Fitting an antibody Fv to a bacterial methylated-DNA--protein-cysteine methyltransferase

The chemical problem at this site is how to cover a broad, largely hydrophobic surface of helices and loops while accommodating the polar and charged groups scattered across it. The target is a bacterial methylated-DNA--protein-cysteine methyltransferase, a DNA repair enzyme. All structures and binding effects here are computed, and none has been checked by experiment.

Target sequence: MSKHRKTKKDNTKHRVMQAISEIPFGKTISYSQLAKNIGEKGKTRYIASFLKLNAYPIAIPCHRVIKKDGDYGNYALGKELKKYLIEWEKKLIKP

Starting Fv: VH: QVQLKESGPDLVQPSQTLSLTCTVSGFSLDRYFVHWVRQPPGKGLEWVGTLLPGDYTLYNSALKSRLSISRDTSKNQVFLKLSSLETEDTAMYYCTRMDSPRPPAYDPAYWGQGTSVTVSS VL: DIQMTQTTSSLSASLGDRVTFSCRASQDIFNYLNWYQQKPDGTVKLLIFYASRLESGVPSRFSGSGSGTDYSLTIANLEQEDFATYFCQQVFLLPLTFGSGTKLEIK

Co-folded model of the target and the binder:
């Protein structure tokens, strides 16, 4: 029974990390849209907490996930860096 | 074409400060991350740190107290300074650039040839 | 820190062979794993990113697979230029860490 719960949470983490790896450079999605995209609509808060708590490197584009209202939200490496990376990526893809 | 070239002294003494330069061409330092990676003799590669556009830096925690990474964009140069050198800092030092924008991005895709540094009395 | 283990330090193979390199992480890295080729002259080249995605310009005889803690690089139909050292790297957590490498030698 505890093994099933661990496996389900592990599957959610894998689906989150896969979905994040596919967010295009210069684009963002909301935590709620990410949860919906992976079939975990009720787990928006869990996903946000999971992404906030670890020192993921910039190579994992967690900075591309923002709040539904457009607020950038928290980032393990700091809100200033998150804002910088989002805006910098948008500038790079503009013609 | 994208090119990176590391330069600096090949022999330095313990307790001194290592100063390396990465000279880049074919891209703008305002647009691309640069990583420093080193390889001690007969060992694996070790990430040293990353310079982001906007002068943000990320450092390997094991080296952070002795490490500084900076740039001069007008000269197309990235700098590595490592103070209080020890013999264990002997390594081949590489600078690398992130890949082109693609998901996930930022991986060290373009590598310089490396520069050999020996720390010895 | 996440340790990356490549237990085999060297492999021997002939032209035309298929070889597989193994890499193990000390914890789940969610496919955030890269493979690099290092030639004897020190030249380094990214081959595979995100465990299985082929870098642009890399021949299709290279492929990556795996998940969780266990990852593999496969080279089909070995060519002369493939005799080199191969490193894995995790890009999941700071500090970024590499395996110790596996040298591919001609038999």
């Amino acid at each position: 029974m505890s093994k099933h719960r661990k496996t389900k949470k592990d599957n959610t983490k894998h689906r989150v990390m896969q979905a994040i790896s596919e967010i295009p450079f210069g684009k963002t999605i909301s935590y709620s849209q990410l949860a919906k995209n992976i079939g975990e609509k009720g787990k928006t808060r869990y996903i946000a907490s999971f992404l906030k708590l670890n020192a993921y490197p910039i190579a994992i584009p967690c900075h591309r996930v923002i709040k539904k209202d457009g607020d950038y939200g928290n980032y393990a490496l700091g809100k200033e860096l998150k804002k910088y990376l989002i805006e910098w990526e948008k500038k790079l893809i503009k013609p | 074409q994208v090119q990176l070239k590391e330069s600096g002294p090949d022999l330095v003494q313990p307790s001194q400060t290592l100063s390396l330069t990465c000279t880049v061409s074919g891209f703008s330092l305002d647009r691309y991350f640069v990583h420093w990676v080193r390889q001690p003799p007969g060992k694996g590669l070790e990430w040293v740190g990353t310079l982001l556009p906007g002068d943000y830096t990320l450092y390997n925690s094991a080296l952070k107290s002795r490490l500084s990474i900076s740039r001069d964009t007008s000269k197309n140069q990235v700098f590595l300074k490592l103070s209080s050198l020890e013999t264990e800092d002997t390594a081949m030092y590489y600078c690398t650039r992130m890949d082109s924008p693609r998901p996930p991005a930022y991986d060290p895709a373009y590598w310089g040839q490396g520069t050999s540094v020996t720390v010895s009395s | 820190d996440i340790q990356m283990t490549q237990t085999t330090s060297s492999l021997s193979a002939s032209l035309g062979d298929r070889v597989t390199f193994s890499c193990r992480a000390s914890q789940d890295i969610f496919n955030y794993l890269n493979w690099y080729q290092q030639k004897p002259d020190g030249t380094v080249k990214l081959l595979i990113f995100y465990a299985s995605r082929l870098e642009s310009g890399v021949p299709s005889r290279f492929s990556g697979s795996g998940s969780g803690t266990d990852y593999s690089l496969t080279i089909a139909n070995l060519e002369q230029e493939d005799f080199a050292t191969y490193f894995c790297q995790q890009v999941f957590l700071l500090p970024l860490t590499f395996g110790s490498g596996t040298k591919l030698e001609i038999k």

HC and LC mark the antibody's heavy and light chains, numbered sequentially along each sequence. Initially the HC lies against target I58, L81, Y84 and W88, while the LC covers target H14, M17 and I60. Each step is compared with the reference, meaning the best design so far.

Step 1, HC Y56H/LC D28Y, is predicted to weaken binding. In CDR-H2, histidine still touches target L81 and Y84, though with a smaller, more polar ring. In CDR-L1, the aspartate's hydrogen bond to target H14 gives way to tyrosine packing against target K6, and LC Y50 loses its bond to target Q18. Either edit could be responsible.

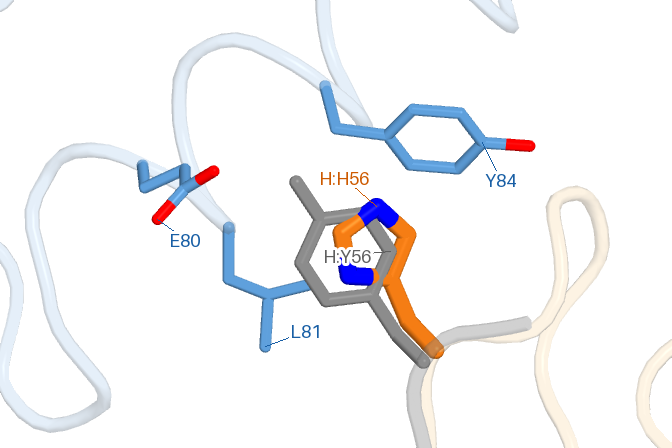
HC Y56H beside target E80, L81 and Y84, with the old side chain gray, the new one orange and target residues blue. Dashes in these pictures mark polar contacts in a single prediction; some don't hold up in repeat predictions, and the text doesn't count them.

Step 2, HC L52M/A105V, leaves computed binding about level. Methionine in CDR-H2 keeps the leucine's contact with target L81 but lets go of I58, which HC H35 now touches. Valine in CDR-H3 rests against target A59, which alanine only grazed. This looks like an even trade of hydrophobic contacts, and the starting design remains the reference.

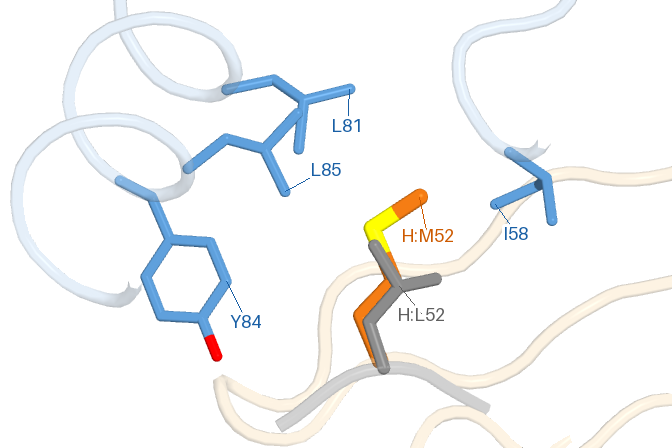
HC L52M near target I58, L81, Y84 and L85.

In step 3, HC Y56F is predicted to be harmless, with no clear gain. The ring stays against target L81 and Y84 and also touches E80. The tyrosine hydroxyl has no hydrogen bond to the target to lose, which may be why it is dispensable. The edit is not kept.

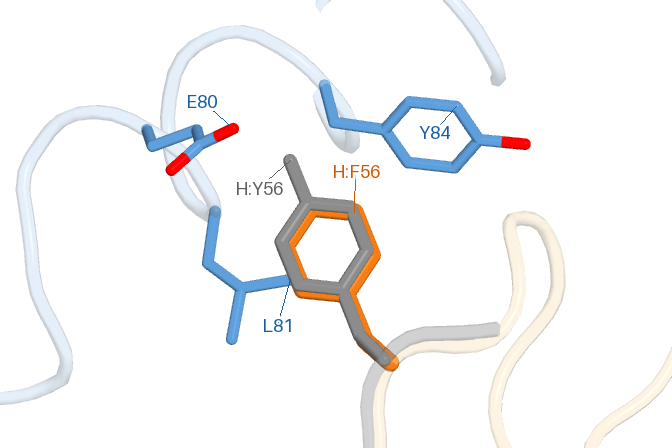
HC Y56F with target E80, L81 and Y84.

Step 4, HC D107N, makes no real difference by the score. Aspartate and asparagine both just brush target A59, so this CDR-H3 charge seems to matter little. LC F92 and L96 lose contact with target Y56 and P57 respectively, at no evident net cost. The reference stands.

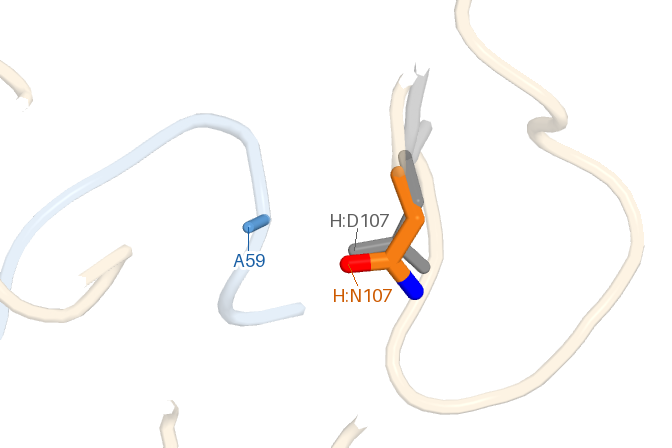
HC D107N next to target A59.

With HC F33Y/L58G in step 5, computed binding goes down sharply. The original CDR-H1 phenylalanine lies against target I58, L85 and W88, and the CDR-H2 leucine against target I58 and L77. The variant cannot be placed reliably, so its contacts are unknown. Adding a hydroxyl in hydrophobic surroundings and removing a packing side chain are both plausible causes.

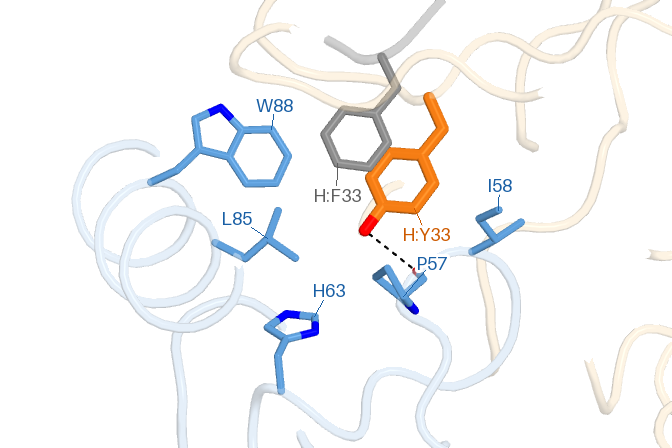
HC F33Y with target P57, I58, H63, L85 and W88.

Step 6, HC L58F, brings a predicted gain and becomes the reference. Phenylalanine keeps the leucine's contacts with target I58 and L77 and extends to P57 and L81, suggesting that the larger ring fills this hydrophobic patch better. CDR-H1 also adjusts: HC R31 takes over from D30 in a backbone hydrogen bond to target W88 and bonds to the target L92 backbone, while HC Y32 settles against L92.

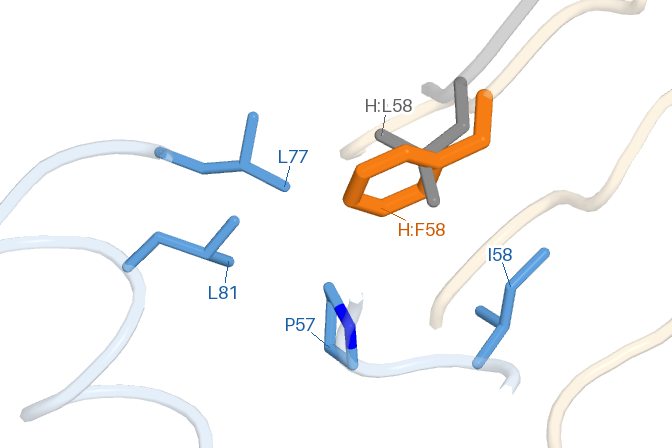
HC L58F among target P57, I58, L77 and L81.

Step 7, HC D99N, gives a large predicted loss. Neither residue makes a lasting target contact here, so direct contacts do not explain it. The newly gained HC R31 and Y32 interactions disappear, while HC R102 and P103 meet target F25. Perhaps the aspartate helps set the shape of CDR-H3. It stays.

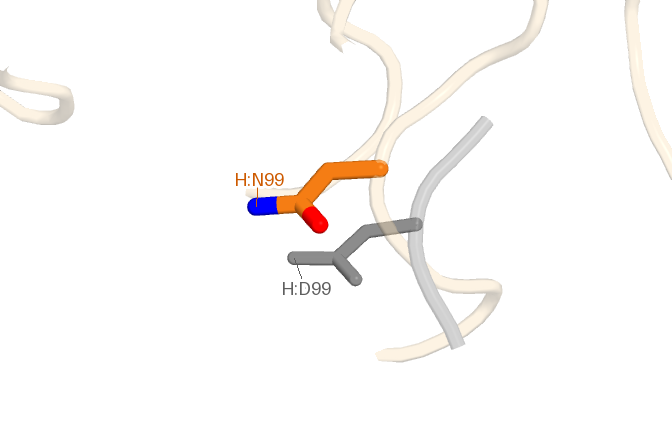
HC D99N, with no target residue near enough to draw.

In step 8, HC L52D/LC Y32N is far inferior by the score and yields no trustworthy model of the complex. The leucine sits loosely beside target I58, L81 and L85, an unwelcoming place for a carboxylate. The CDR-L1 tyrosine covers target M17 and I60 and hydrogen bonds to the M17 backbone, a reach asparagine probably lacks. Either change could do the damage.

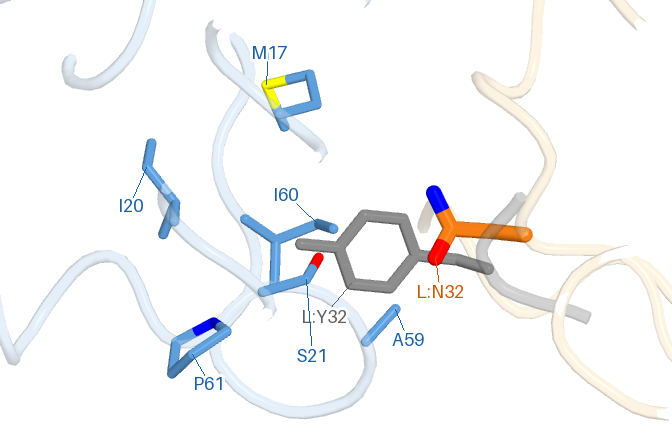
LC Y32N near target M17, I20, S21, A59, I60 and P61.

Step 9, HC Y56F/A109G, is predicted to strengthen binding, and both edits enter the reference. Phenylalanine again adds target E80 to the contacts with L81 and Y84, while position 109 in CDR-H3 has no stable target contact as alanine or glycine. The binding pose shifts, with HC F33 now against target Y56 and HC H35 hydrogen bonded to it. Glycine may let the loop settle differently. However, HC Y56F was neutral alone before HC F58 was present, so the gain cannot be assigned to one edit.

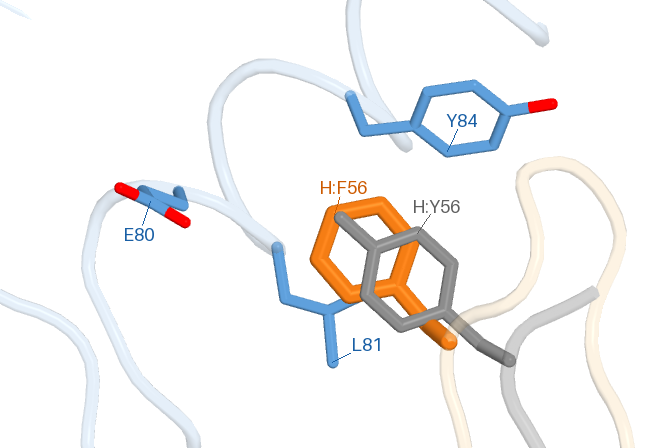
HC Y56F alongside target E80, L81 and Y84.

Computed binding falls steeply in step 10, HC P53V/F56N. Valine preserves the proline's contacts with target Y84 and W88, but asparagine holds only L81, giving up E80 and Y84. HC F58, D99 and P101 lose packing too. Both the missing ring and a CDR-H2 less constrained without proline could contribute, and the pair is dropped.

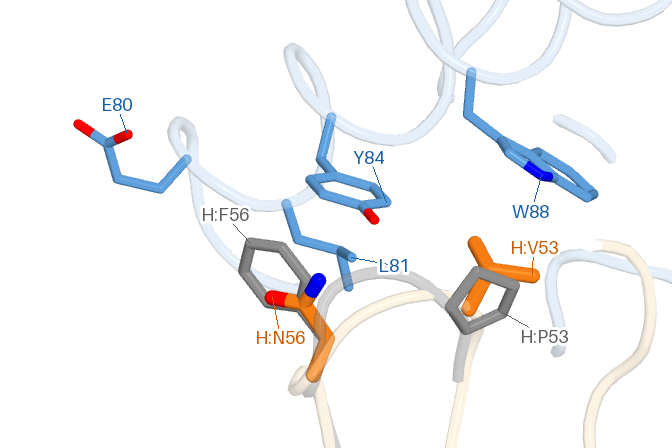
HC P53V/F56N with target E80, L81, Y84 and W88.

Step 11, LC F92M, is predicted to be roughly neutral and is not adopted. Methionine in CDR-L3 retains the contact with target I60 and the backbone-to-backbone hydrogen bond with target Y56, but loses M17 and L53. A flexible hydrophobic side chain apparently suffices here.

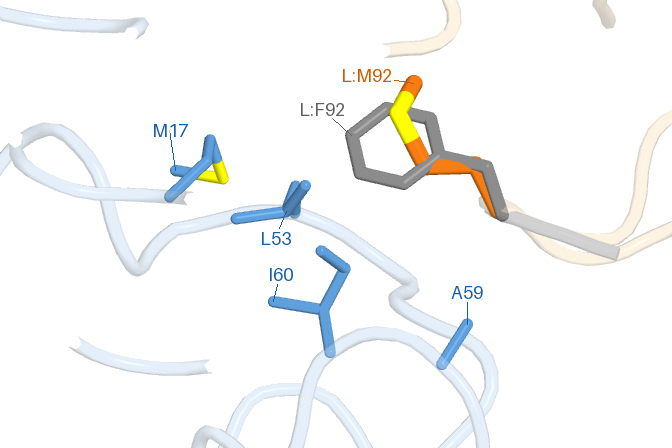
LC F92M near target M17, L53, A59 and I60.

Step 12, HC D99S/LC D28S, is predicted to be harmful. In the current reference, HC D99 hydrogen bonds to target Y56 and packs against Y56 and I58, while LC D28 bonds to target H14. Neither serine maintains a target contact, probably because it is too short. The cost of each cannot be separated, and both aspartates stay.

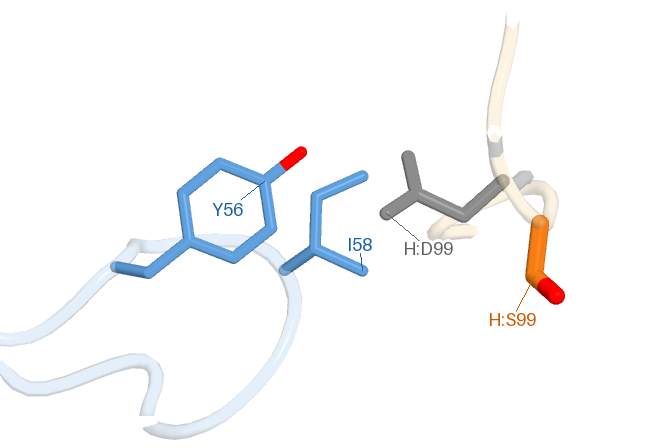
HC D99S beside target Y56 and I58.

For step 13, HC D99G/P103D, the predicted loss is large. Glycine abandons the interactions with target Y56 and I58. The new aspartate trades the proline's packing on target F25 for a salt bridge to target R64, and HC R102 also leaves F25. Whatever the salt bridge offers, it does not offset the other changes, which may include a floppier CDR-H3.

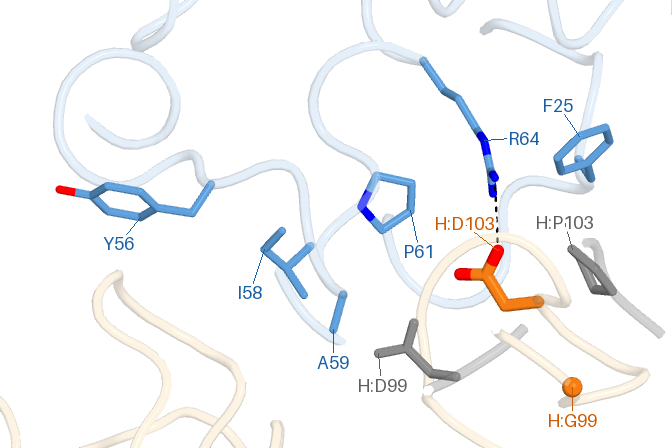
HC D99G/P103D with target F25, Y56, I58, A59, P61 and R64.

Step 14, HC R31M/F56I, is predicted to weaken binding greatly. Methionine in CDR-H1 touches target L92 as arginine did. Isoleucine keeps target L81 and Y84 but misses E80, and its neighbours HC L52 and P53 lose packing against L81 and Y84 respectively. A branched side chain may be a poor substitute for a flat ring, although the loss of the arginine could also matter.

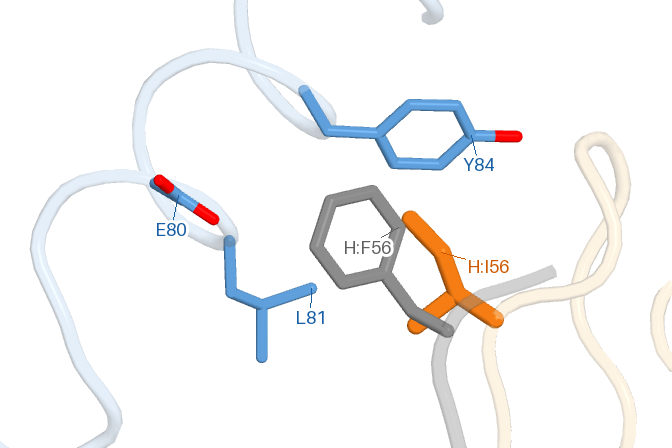
HC F56I against target E80, L81 and Y84.

Step 15, HC A105L/P108K, is superior by the score, and both edits are carried forward. Neither CDR-H3 position has a persistent target contact before or after, so the contacts offer no explanation. An effect on loop conformation is possible, since one edit adds bulk and the other removes proline's backbone restraint.

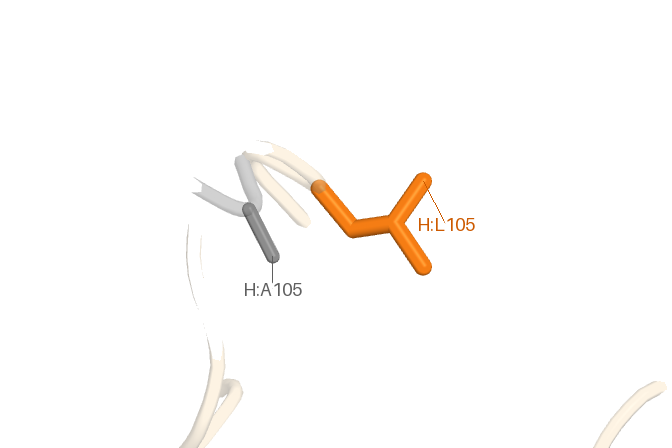
HC A105L, with no target residue within drawing range.

In step 16, HC D99I/LC L93E, computed binding goes down. Isoleucine cannot make the aspartate's hydrogen bond to target Y56 and loses its packing as well. CDR-H3 rearranges, with HC P101 leaving target I58 and W88 and HC L105 reaching target F25 and W88. In CDR-L3, glutamate keeps target L53 but loses A55, and puts a charge on a nonpolar patch. Both edits are discarded, their separate effects unknown.

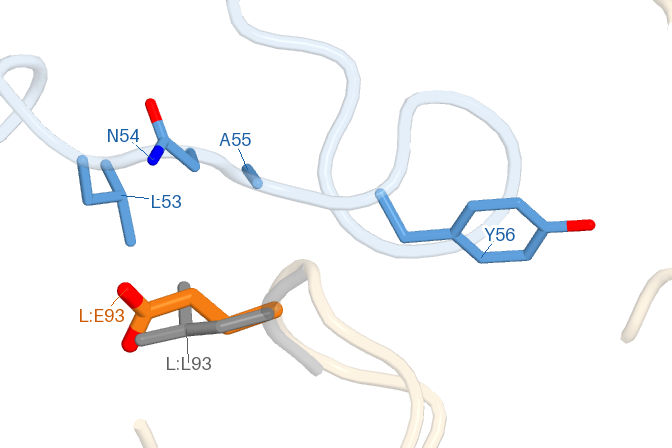
LC L93E near target L53, N54, A55 and Y56.

Step 17, HC P101F, is predicted to be very harmful. Proline lies against target I58 and W88, whereas phenylalanine touches I58 and A59. HC R102 also loses its packing on target F25 and its hydrogen bond to the target L92 backbone. The compact, rigid proline probably both fits beside W88 and positions the arginine, so it stays.

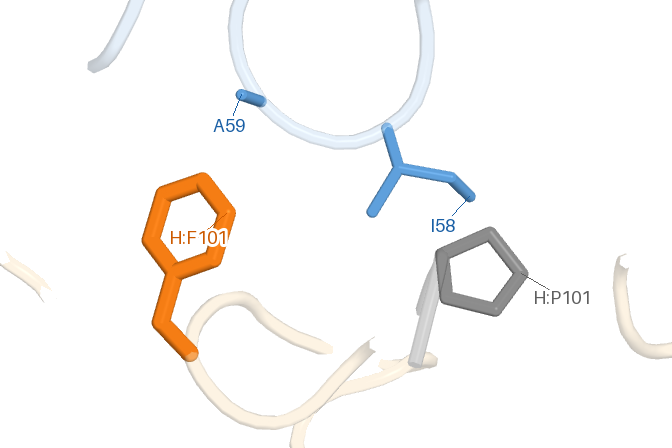
HC P101F near target I58 and A59, with the old binder overlaid on the new pose.

Step 18, LC F30L/F92I, sends computed binding far down. Leucine in CDR-L1 keeps target H14 and M17 but loses K13. Isoleucine retains only target I60, losing M17, L53 and the backbone bond to target Y56. Methionine kept that bond in step 11, so branching near the backbone may be the trouble, though the edit at LC 30 could share the blame.

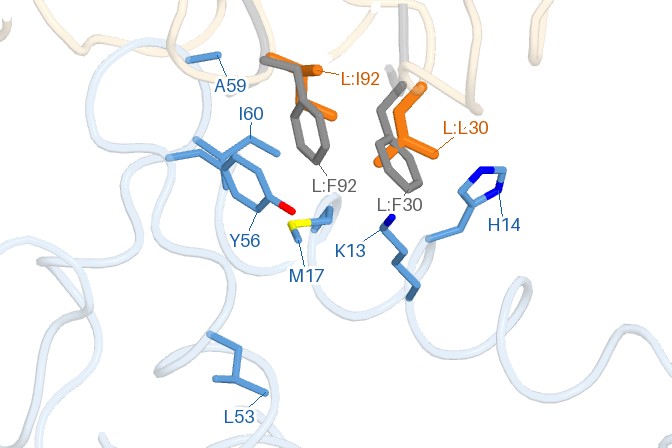
LC F30L/F92I with target K13, H14, M17, L53, Y56, A59 and I60.

The best design overall is the reference from step 15, carrying HC Y56F/L58F/A105L/P108K/A109G with an unchanged LC. Its interface is modelled with confidence, and its predicted binding is far stronger than that of the start.

Final Fv: VH: QVQLKESGPDLVQPSQTLSLTCTVSGFSLDRYFVHWVRQPPGKGLEWVGTLLPGDFTFYNSALKSRLSISRDTSKNQVFLKLSSLETEDTAMYYCTRMDSPRPPLYDKGYWGQGTSVTVSS VL: DIQMTQTTSSLSASLGDRVTFSCRASQDIFNYLNWYQQKPDGTVKLLIFYASRLESGVPSRFSGSGSGTDYSLTIANLEQEDFATYFCQQVFLLPLTFGSGTKLEIK

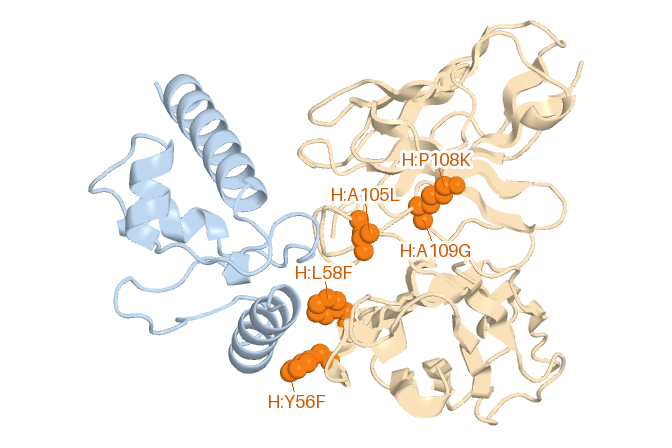
The final complex, with the target pale blue, the binder pale orange and side chains that differ from the start as orange spheres.

For this target, the predictions favor aromatic rings in CDR-H2: phenylalanine at HC 58 over target P57, L77 and L81, and phenylalanine or tyrosine at HC 56 against target L81 and Y84. They favor aspartate at HC 99, which joins HC H35 in hydrogen bonding to target Y56 beside HC F33. Every variant replacing that aspartate fares worse, though only asparagine is tried alone. Proline suits HC 101, next to target I58 and W88, with HC R102 reaching target F25 and L92. The best model also has leucine, lysine and glycine at HC 105, 108 and 109, whose role appears indirect.

On the LC, the favored arrangement has D28 bonded to target H14, rings at 30 and 32 covering target M17 and I60 respectively, and phenylalanine or methionine at 92 with its backbone bond to target Y56 intact. The predictions argue against a bulky ring at HC 101. Less directly, since the evidence comes from paired edits, they discourage shrinking the interface rings, stripping the side chain from HC 58, and placing carboxylates against the hydrophobic patches at HC 52 or LC 93.